Designing a minibinder against dTDP-4-dehydrorhamnose 3,5-epimerase

This site posed a mixed chemical problem: a helical binder had to cover nonpolar strand residues and a proline-rich loop while accommodating the charges around them. The target was an actinomycete dTDP-4-dehydrorhamnose 3,5-epimerase, and the binder had 68 residues. All structures and outcomes here were computed, with no assay behind them.

Target: MEARELAVGGAWAFTPDLHRDDRGLFVSPFEEREFRPLFPVAQVSTSVSRDGVARGVHYARTRPGCAKYVHCARGRVLDFVVDLRVGSPTFGQWDSVELADFRAVYLPAGLGHAFVALEPDSTVCYLLSRGYEPADELAVSLLDPELNLPIPAGAVLSRRDRDAPTLAEALADGLLPHY

Starting binder: RREYERAVIIVLRLIERFARRQSKDDLERDRRMIERLLRRAEREGNRRLVRILERVLARLDRAIARKR

Co-folded model of the target and the binder:
């Protein structure tokens, strides 16, 4: 397993070892001994998206927060980590990783997560440190001009993501987590 | 910063691939986003990314013009 720190503080990208033969591949994208120090896994969720779908920018403002380990099991996504923590040295900055072949990102609590699906049936799997509660998940607009994520305006979004506040609005309304 | 540049390049290709299907308003929003990326690349002295972004802006302007 290869690991690299991202430009957003505390986020990491992982490239697992793939074991290929003429039958296909075998991979262990999560091993308890490698991730026990990072967080306990409380829930596993999966999304399947057609190409051109975008999701995010999603975050939680709960105490304790929600850390995430996110990998792409099928297809390909462009994944974004966004620093939404007020007071962070990297506040308002983002980094990105192309995820395919079980490549993964780790997000400490308080970061925003987004992606755009680049292939049909792009399958993103989430290991979460807290159970999913819809009322606790907030969003900042994917199309926010201050963040300026390179996401096509014509991407297919949920209504909630389309209607999400800008970064400036979320900051002014006290909706963002703190570093 | 190769992952950042790669991400931008990937999305620019996606925009170009789907430009024919997108509305004029969506293309104009994409244009403004790409202009902001260009200004950042210029401030950072990233000449390679500046050249890529300028080429995509030119193609996007042609796509916008065809929507009339």

Initially, binder helix 1 lay across target L78, W94, L118 and P152, while helix 2 followed the target loop around N148 to G154. Each mutant was made from and compared with the template, meaning the best design so far. All changed positions are the binder's.

1. The changes were R to N at position 1, R to F at 6, L to R at 14 and F to L at 18. Binder R6 had paired with target E98, and L14 had rested against target V116, L118 and P152. Modelled binding dropped sharply, and no reliable pose emerged. Putting charge into a nonpolar patch was a plausible cause, though not isolated.

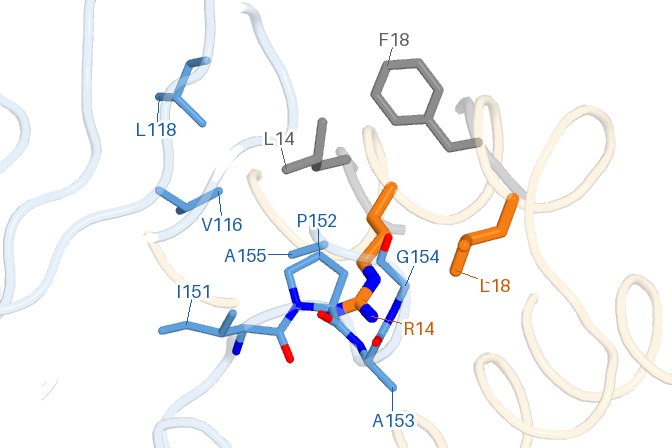
L to R at position 14 and F to L at 18, overlaid on the earlier pose near target V116, L118 and P152, with old side chains gray, new ones orange and target residues blue. Each close-up shows one of several predicted models, with close polar atoms joined by dashes; some don't hold up in repeat predictions, and the text doesn't count them.

2. This mutant had F to I at position 18, where the ring had grazed target D51. It was classified as reducing predicted affinity. Isoleucine only brushed target P152, and binder E3 lost its packing against target R4. Such light contacts hardly explained the decline.

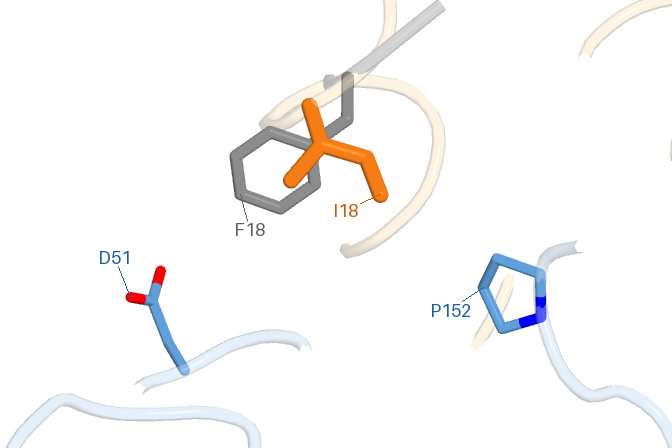
F to I at position 18, with target D51 and P152.

3. Next came L to F at position 14, amid target V116, L118 and P152. There was reason to expect binding neither stronger nor weaker. The ring kept target L118 and P152 and traded V116 for G52, suggesting room for a larger hydrophobe. The template kept leucine.

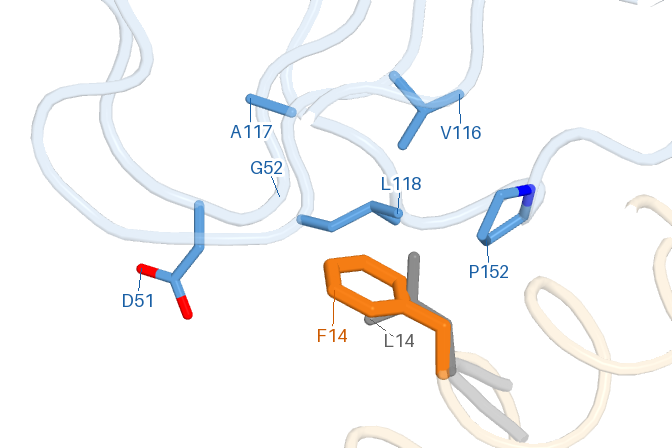
L to F at position 14, with target G52, V116, L118 and P152.

4. This mutant combined E to Q at position 3, R to Q at 6, I to T at 15 and F to Y at 18. Binder E3 had formed salt bridges with target R4 and R103, and R6 with target E98, while I15 had touched target P152. The set badly hurt predicted binding, leaving no dependable pose. Removing charge pairs and nonpolar surface together may have been too costly.

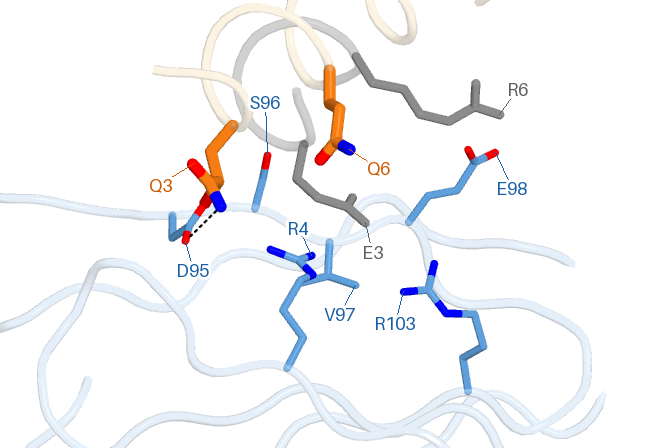
E to Q at position 3 and R to Q at 6, with target R4, E98 and R103.

5. The changes were I to Q at position 10, V to I at 11, R to E at 29 and R to D at 36. The originals had met target E98 and L118, P150 to P152, A153, and P145 and N148, respectively. Computed binding fell. Binder I11 reached target L78 and V116, but Q10 kept only target L118 and D36 held nothing steadily. Losing hydrogen bonds to target N148 possibly contributed.

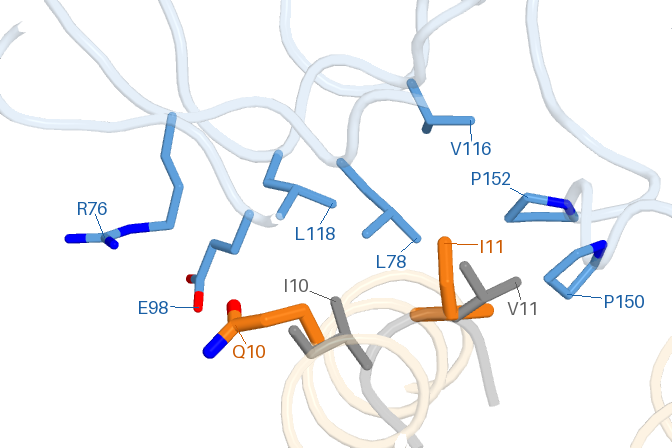
V to I at position 11 and I to Q at 10, with target L78, E98, L118 and P152.

6. This mutant had E to L at position 3, A to G at 7, R to L at 17 and F to V at 18. Binder E3 had paired with the target arginines, A7 had touched target L78, and the others had skimmed target D51. The prediction was reduced affinity. Leucine still touched target R4, without salt bridges, and glycine scarcely reached target L78. Glycine may also have loosened the helix.

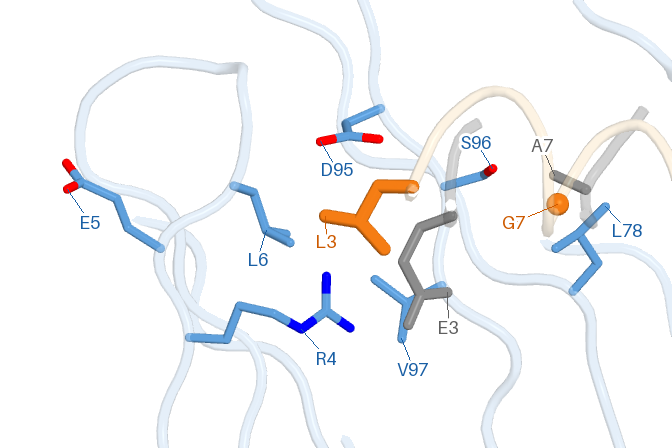
E to L at position 3 and A to G at 7, with target R4, L78 and S96.

7. Here E to P at position 3 came with Y to P at 4, I to L at 10 and D to N at 30. Their target partners had included R4, W94, L118 and the A153 backbone, respectively. Weaker binding was expected. Binder P3 met target W94 and P150, and L10 and N30 kept their partners, but P4 only grazed target S96. Losing the tyrosine and contacts with target N148 may have outweighed the gains.

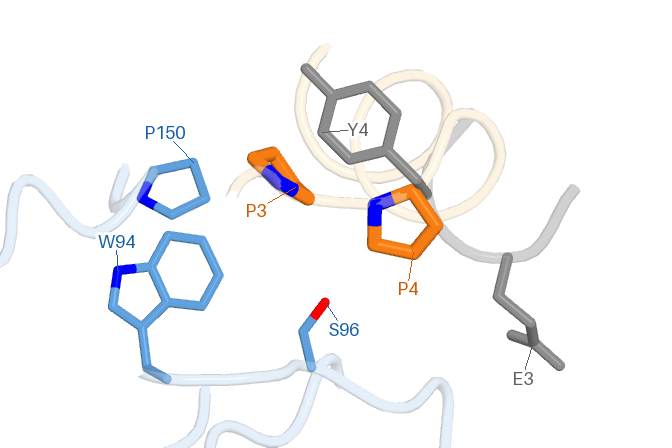
E to P at position 3 and Y to P at 4, with target W94, S96 and P150 and the old binder overlaid on the new pose.

8. The changes were R to M at position 1, E to W at 3, V to F at 11 and R to W at 36. Binder R1 had been peripheral, while the others had engaged target R4, P150 to P152, and N148, respectively. Together they hurt modelled binding. Binder W3 found target A7 and D95 and F11 kept its partners, but W36 made no stable contact. Bulk apparently could not replace the polar interactions.

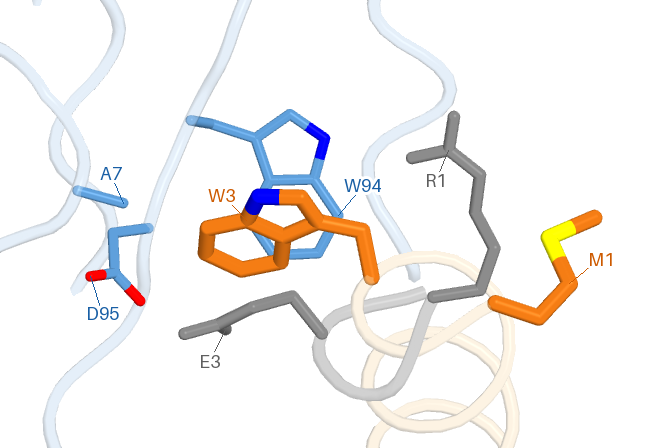
E to W at position 3 and R to M at 1, with target A7, W94 and D95 and the old binder overlaid on the new pose.

9. The single change R to A at position 29 shortened a side chain lying against target A153. Predicted binding held steady, and the template stayed. Alanine hardly reached that residue, so the arginine's contact probably mattered little.

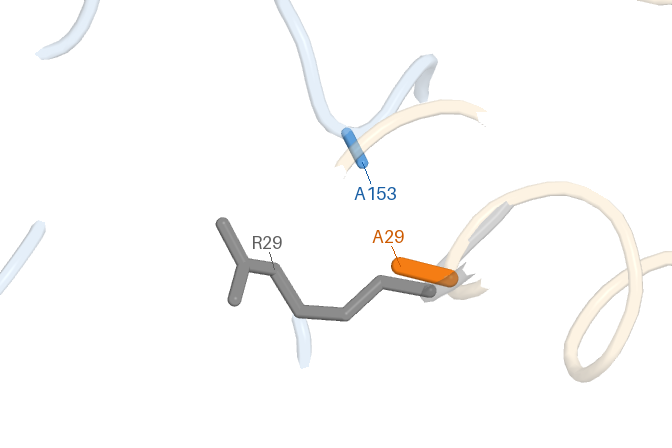
R to A at position 29, with target A153.

10. This mutant had L to I at position 14, I to T at 15, Q to H at 22 and R to Q at 36. The first two had covered target P152, Q22 had brushed target G154, and R36 had hydrogen-bonded to target N148. It was classed as greatly reducing predicted affinity, with no convincing pose. Disturbed packing around the target proline was one possible cause.

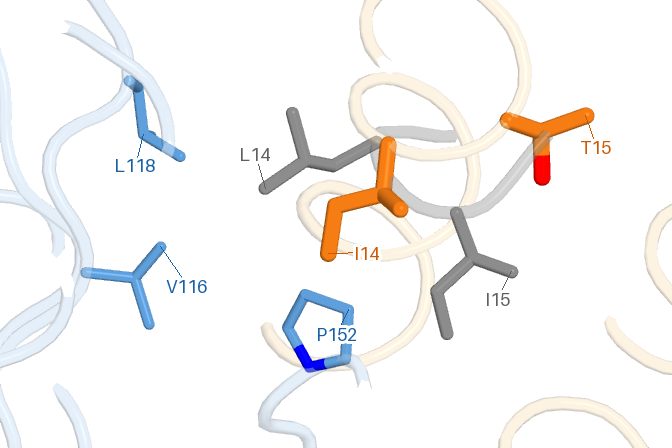
L to I at position 14 and I to T at 15, with target V116, L118 and P152.

11. The changes were R to N at position 6, F to Y at 18, D to N at 30 and L to F at 37. Binder R6 had paired with target E98 and D30 had bonded to the target A153 backbone, while the others made glancing contacts. There was reason to expect much weaker binding. The pose became uncertain, and no single change could be blamed.

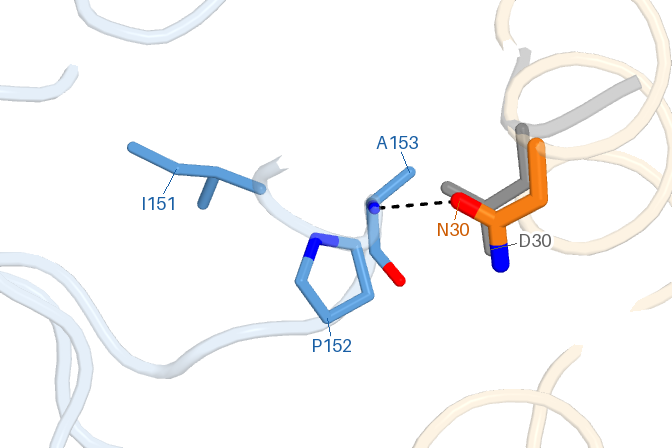
D to N at position 30, with target I151, P152 and A153.

12. Q to S at position 22 altered a binder loop residue that had skimmed target G154. It helped computed binding, and this mutant became the template. Serine had no lasting target contact, so the benefit may have come through the binder's own loop shape.

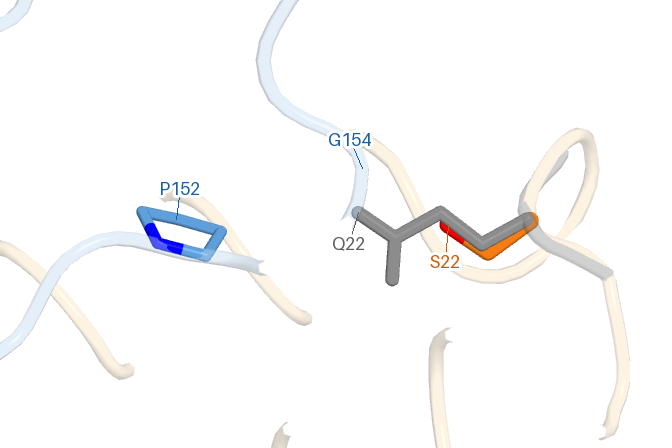
Q to S at position 22, with target P152 and G154.

13. D to N at position 30 was tried alone, replacing the aspartate bonded to the target A153 backbone. Modelled binding fell steeply, and no trustworthy pose remained. An amide generally accepts hydrogen bonds less strongly than a carboxylate, which may have mattered in this particular template.

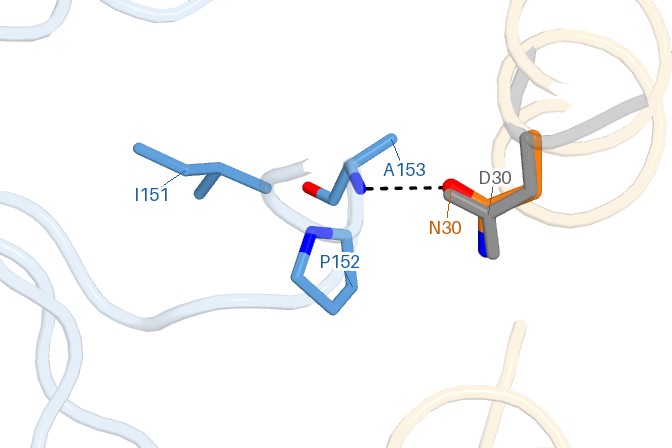
D to N at position 30, with target I151, P152 and A153.

14. This mutant had I to L at position 10, V to I at 11, D to N at 30 and L to F at 37. Binder I10 had touched target L78, E98 and L118, V11 target P150, and D30 target A153, while L37 had grazed target N148 and P150. It was predicted to enhance affinity, and all four changes entered the template. Binder I11 now spanned target L78 and P152, F37 rested on target P150, and N30 kept the backbone bond. Fuller nonpolar packing perhaps made asparagine acceptable.

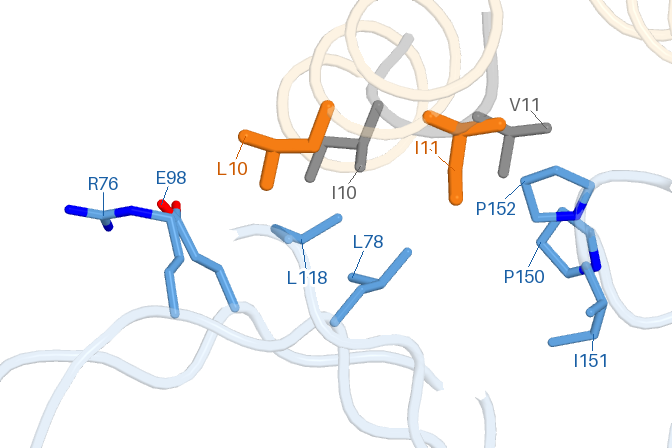
I to L at position 10 and V to I at 11, with target L78, E98, L118 and P152.

15. The changes were E to R at position 3, R to Y at 17, D to E at 26 and M to F at 33. Their respective target partners had been R4 and R103, D51 and the L118 backbone, A153, and P150 and I151. Far weaker binding was expected, and the binder found no clear placement. Repulsion from the target arginines and lost salt bridges were plausible contributors.

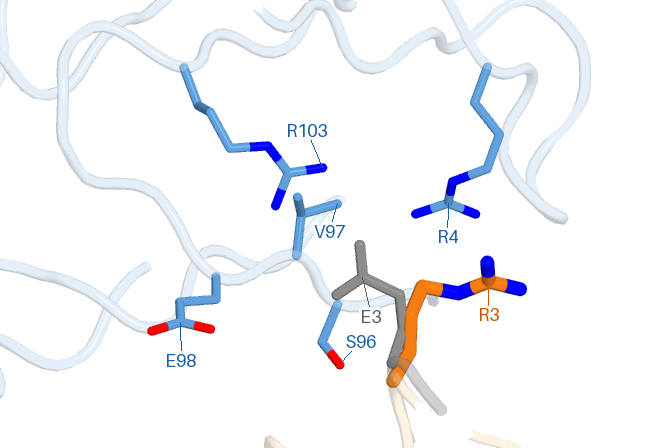
E to R at position 3, overlaid on the earlier pose near target R4, E98 and R103.

16. This mutant combined E to P at position 3, L to F at 14, E to R at 35 and E to D at 44. Binder E3 had paired with the target arginines and L14 had touched target G52, while the others had no steady partners. The set helped predicted binding and became the template. The pose shifted: P3 met target D95, F14 covered target G52, L118 and P152, and binder Y4 and A7 gained target W94. That packing may have outweighed the salt bridges lost at positions 3 and 6.

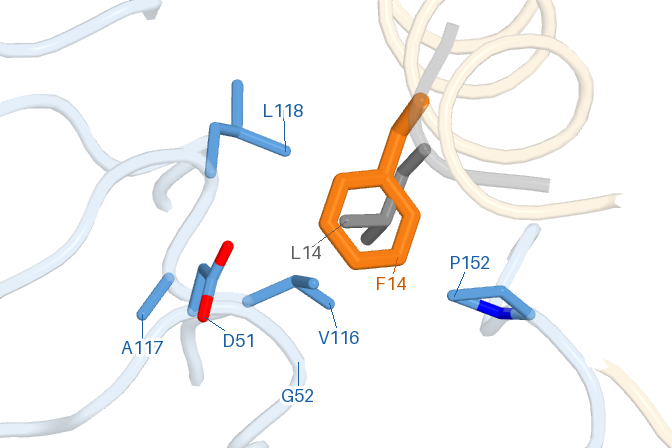
L to F at position 14, with target G52, L118 and P152.

17. R to Y at position 29 replaced the arginine lying against target A153. Computed binding dropped sharply. Tyrosine touched the same residue, so the contacts offered no explanation. Since alanine had been tolerated earlier, ring bulk was a likelier problem than lost charge.

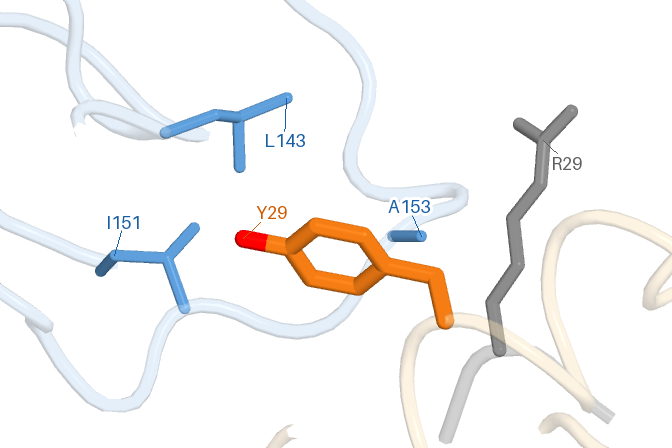
R to Y at position 29, with target L143, I151 and A153.

18. This mutant had A to P at position 7, F to L at 14, R to E at 20 and D to S at 26. Binder A7 had touched target W94, F14 target G52, L118 and P152, and D26 target A153, while R20 had no steady partner. The prediction was greatly reduced affinity. Binder L14 kept only target G52, P7 met target L78, and Y4 lost target W94, although salt bridges to target E98 and D51 returned. A proline within the helix and thinner packing were both plausible causes.

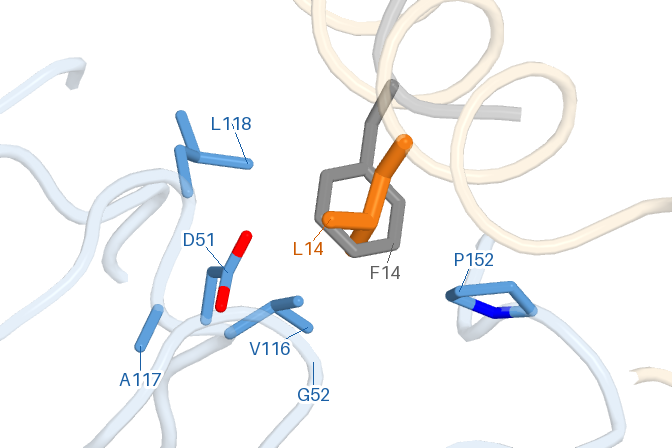
F to L at position 14, with target G52, L118 and P152.

The best design was mutant 16, predicted to bind far better than the start and with a confidently modelled interface. Its new residues were P3, L10, I11, F14, S22, N30, R35, F37 and D44.

Final binder: RRPYERAVILILRFIERFARRSSKDDLERNRRMIRRFLRRAERDGNRRLVRILERVLARLDRAIARKR

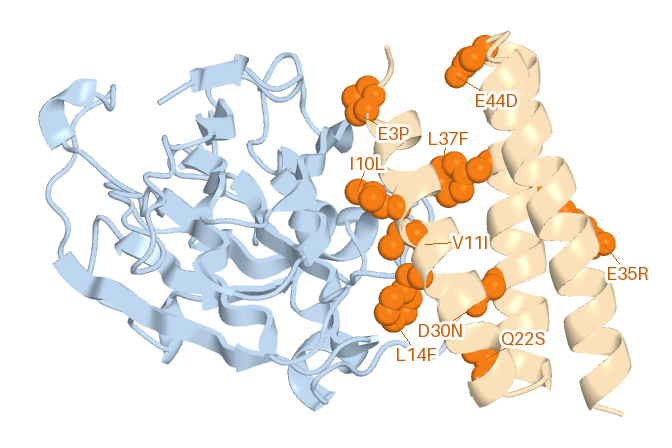
The whole final complex, with the target pale blue, the binder pale orange and side chains that differ from the start as orange spheres.

Overall, the predictions favored nonpolar cover for target L78, L118 and P150 to P152, supplied by binder I11, I15, M33, F37 and phenylalanine or leucine at 14, with binder Y4 and a small A7 against target W94. Hydrogen bonds ran from binder R17 and N30 to the target backbone at L118 and A153, and from binder R36 to target N148. Single changes supported serine at 22 and phenylalanine at 18, despite their scant contact. Asparagine at 30 and loss of the salt bridges at 3 and 6 were favored only alongside added packing. The predictions argued against tyrosine at 29 and, less certainly because the changes came in groups, against charge at 14, threonine at 15, arginine at 3, glycine or proline at 7, and replacing the arginine at 36.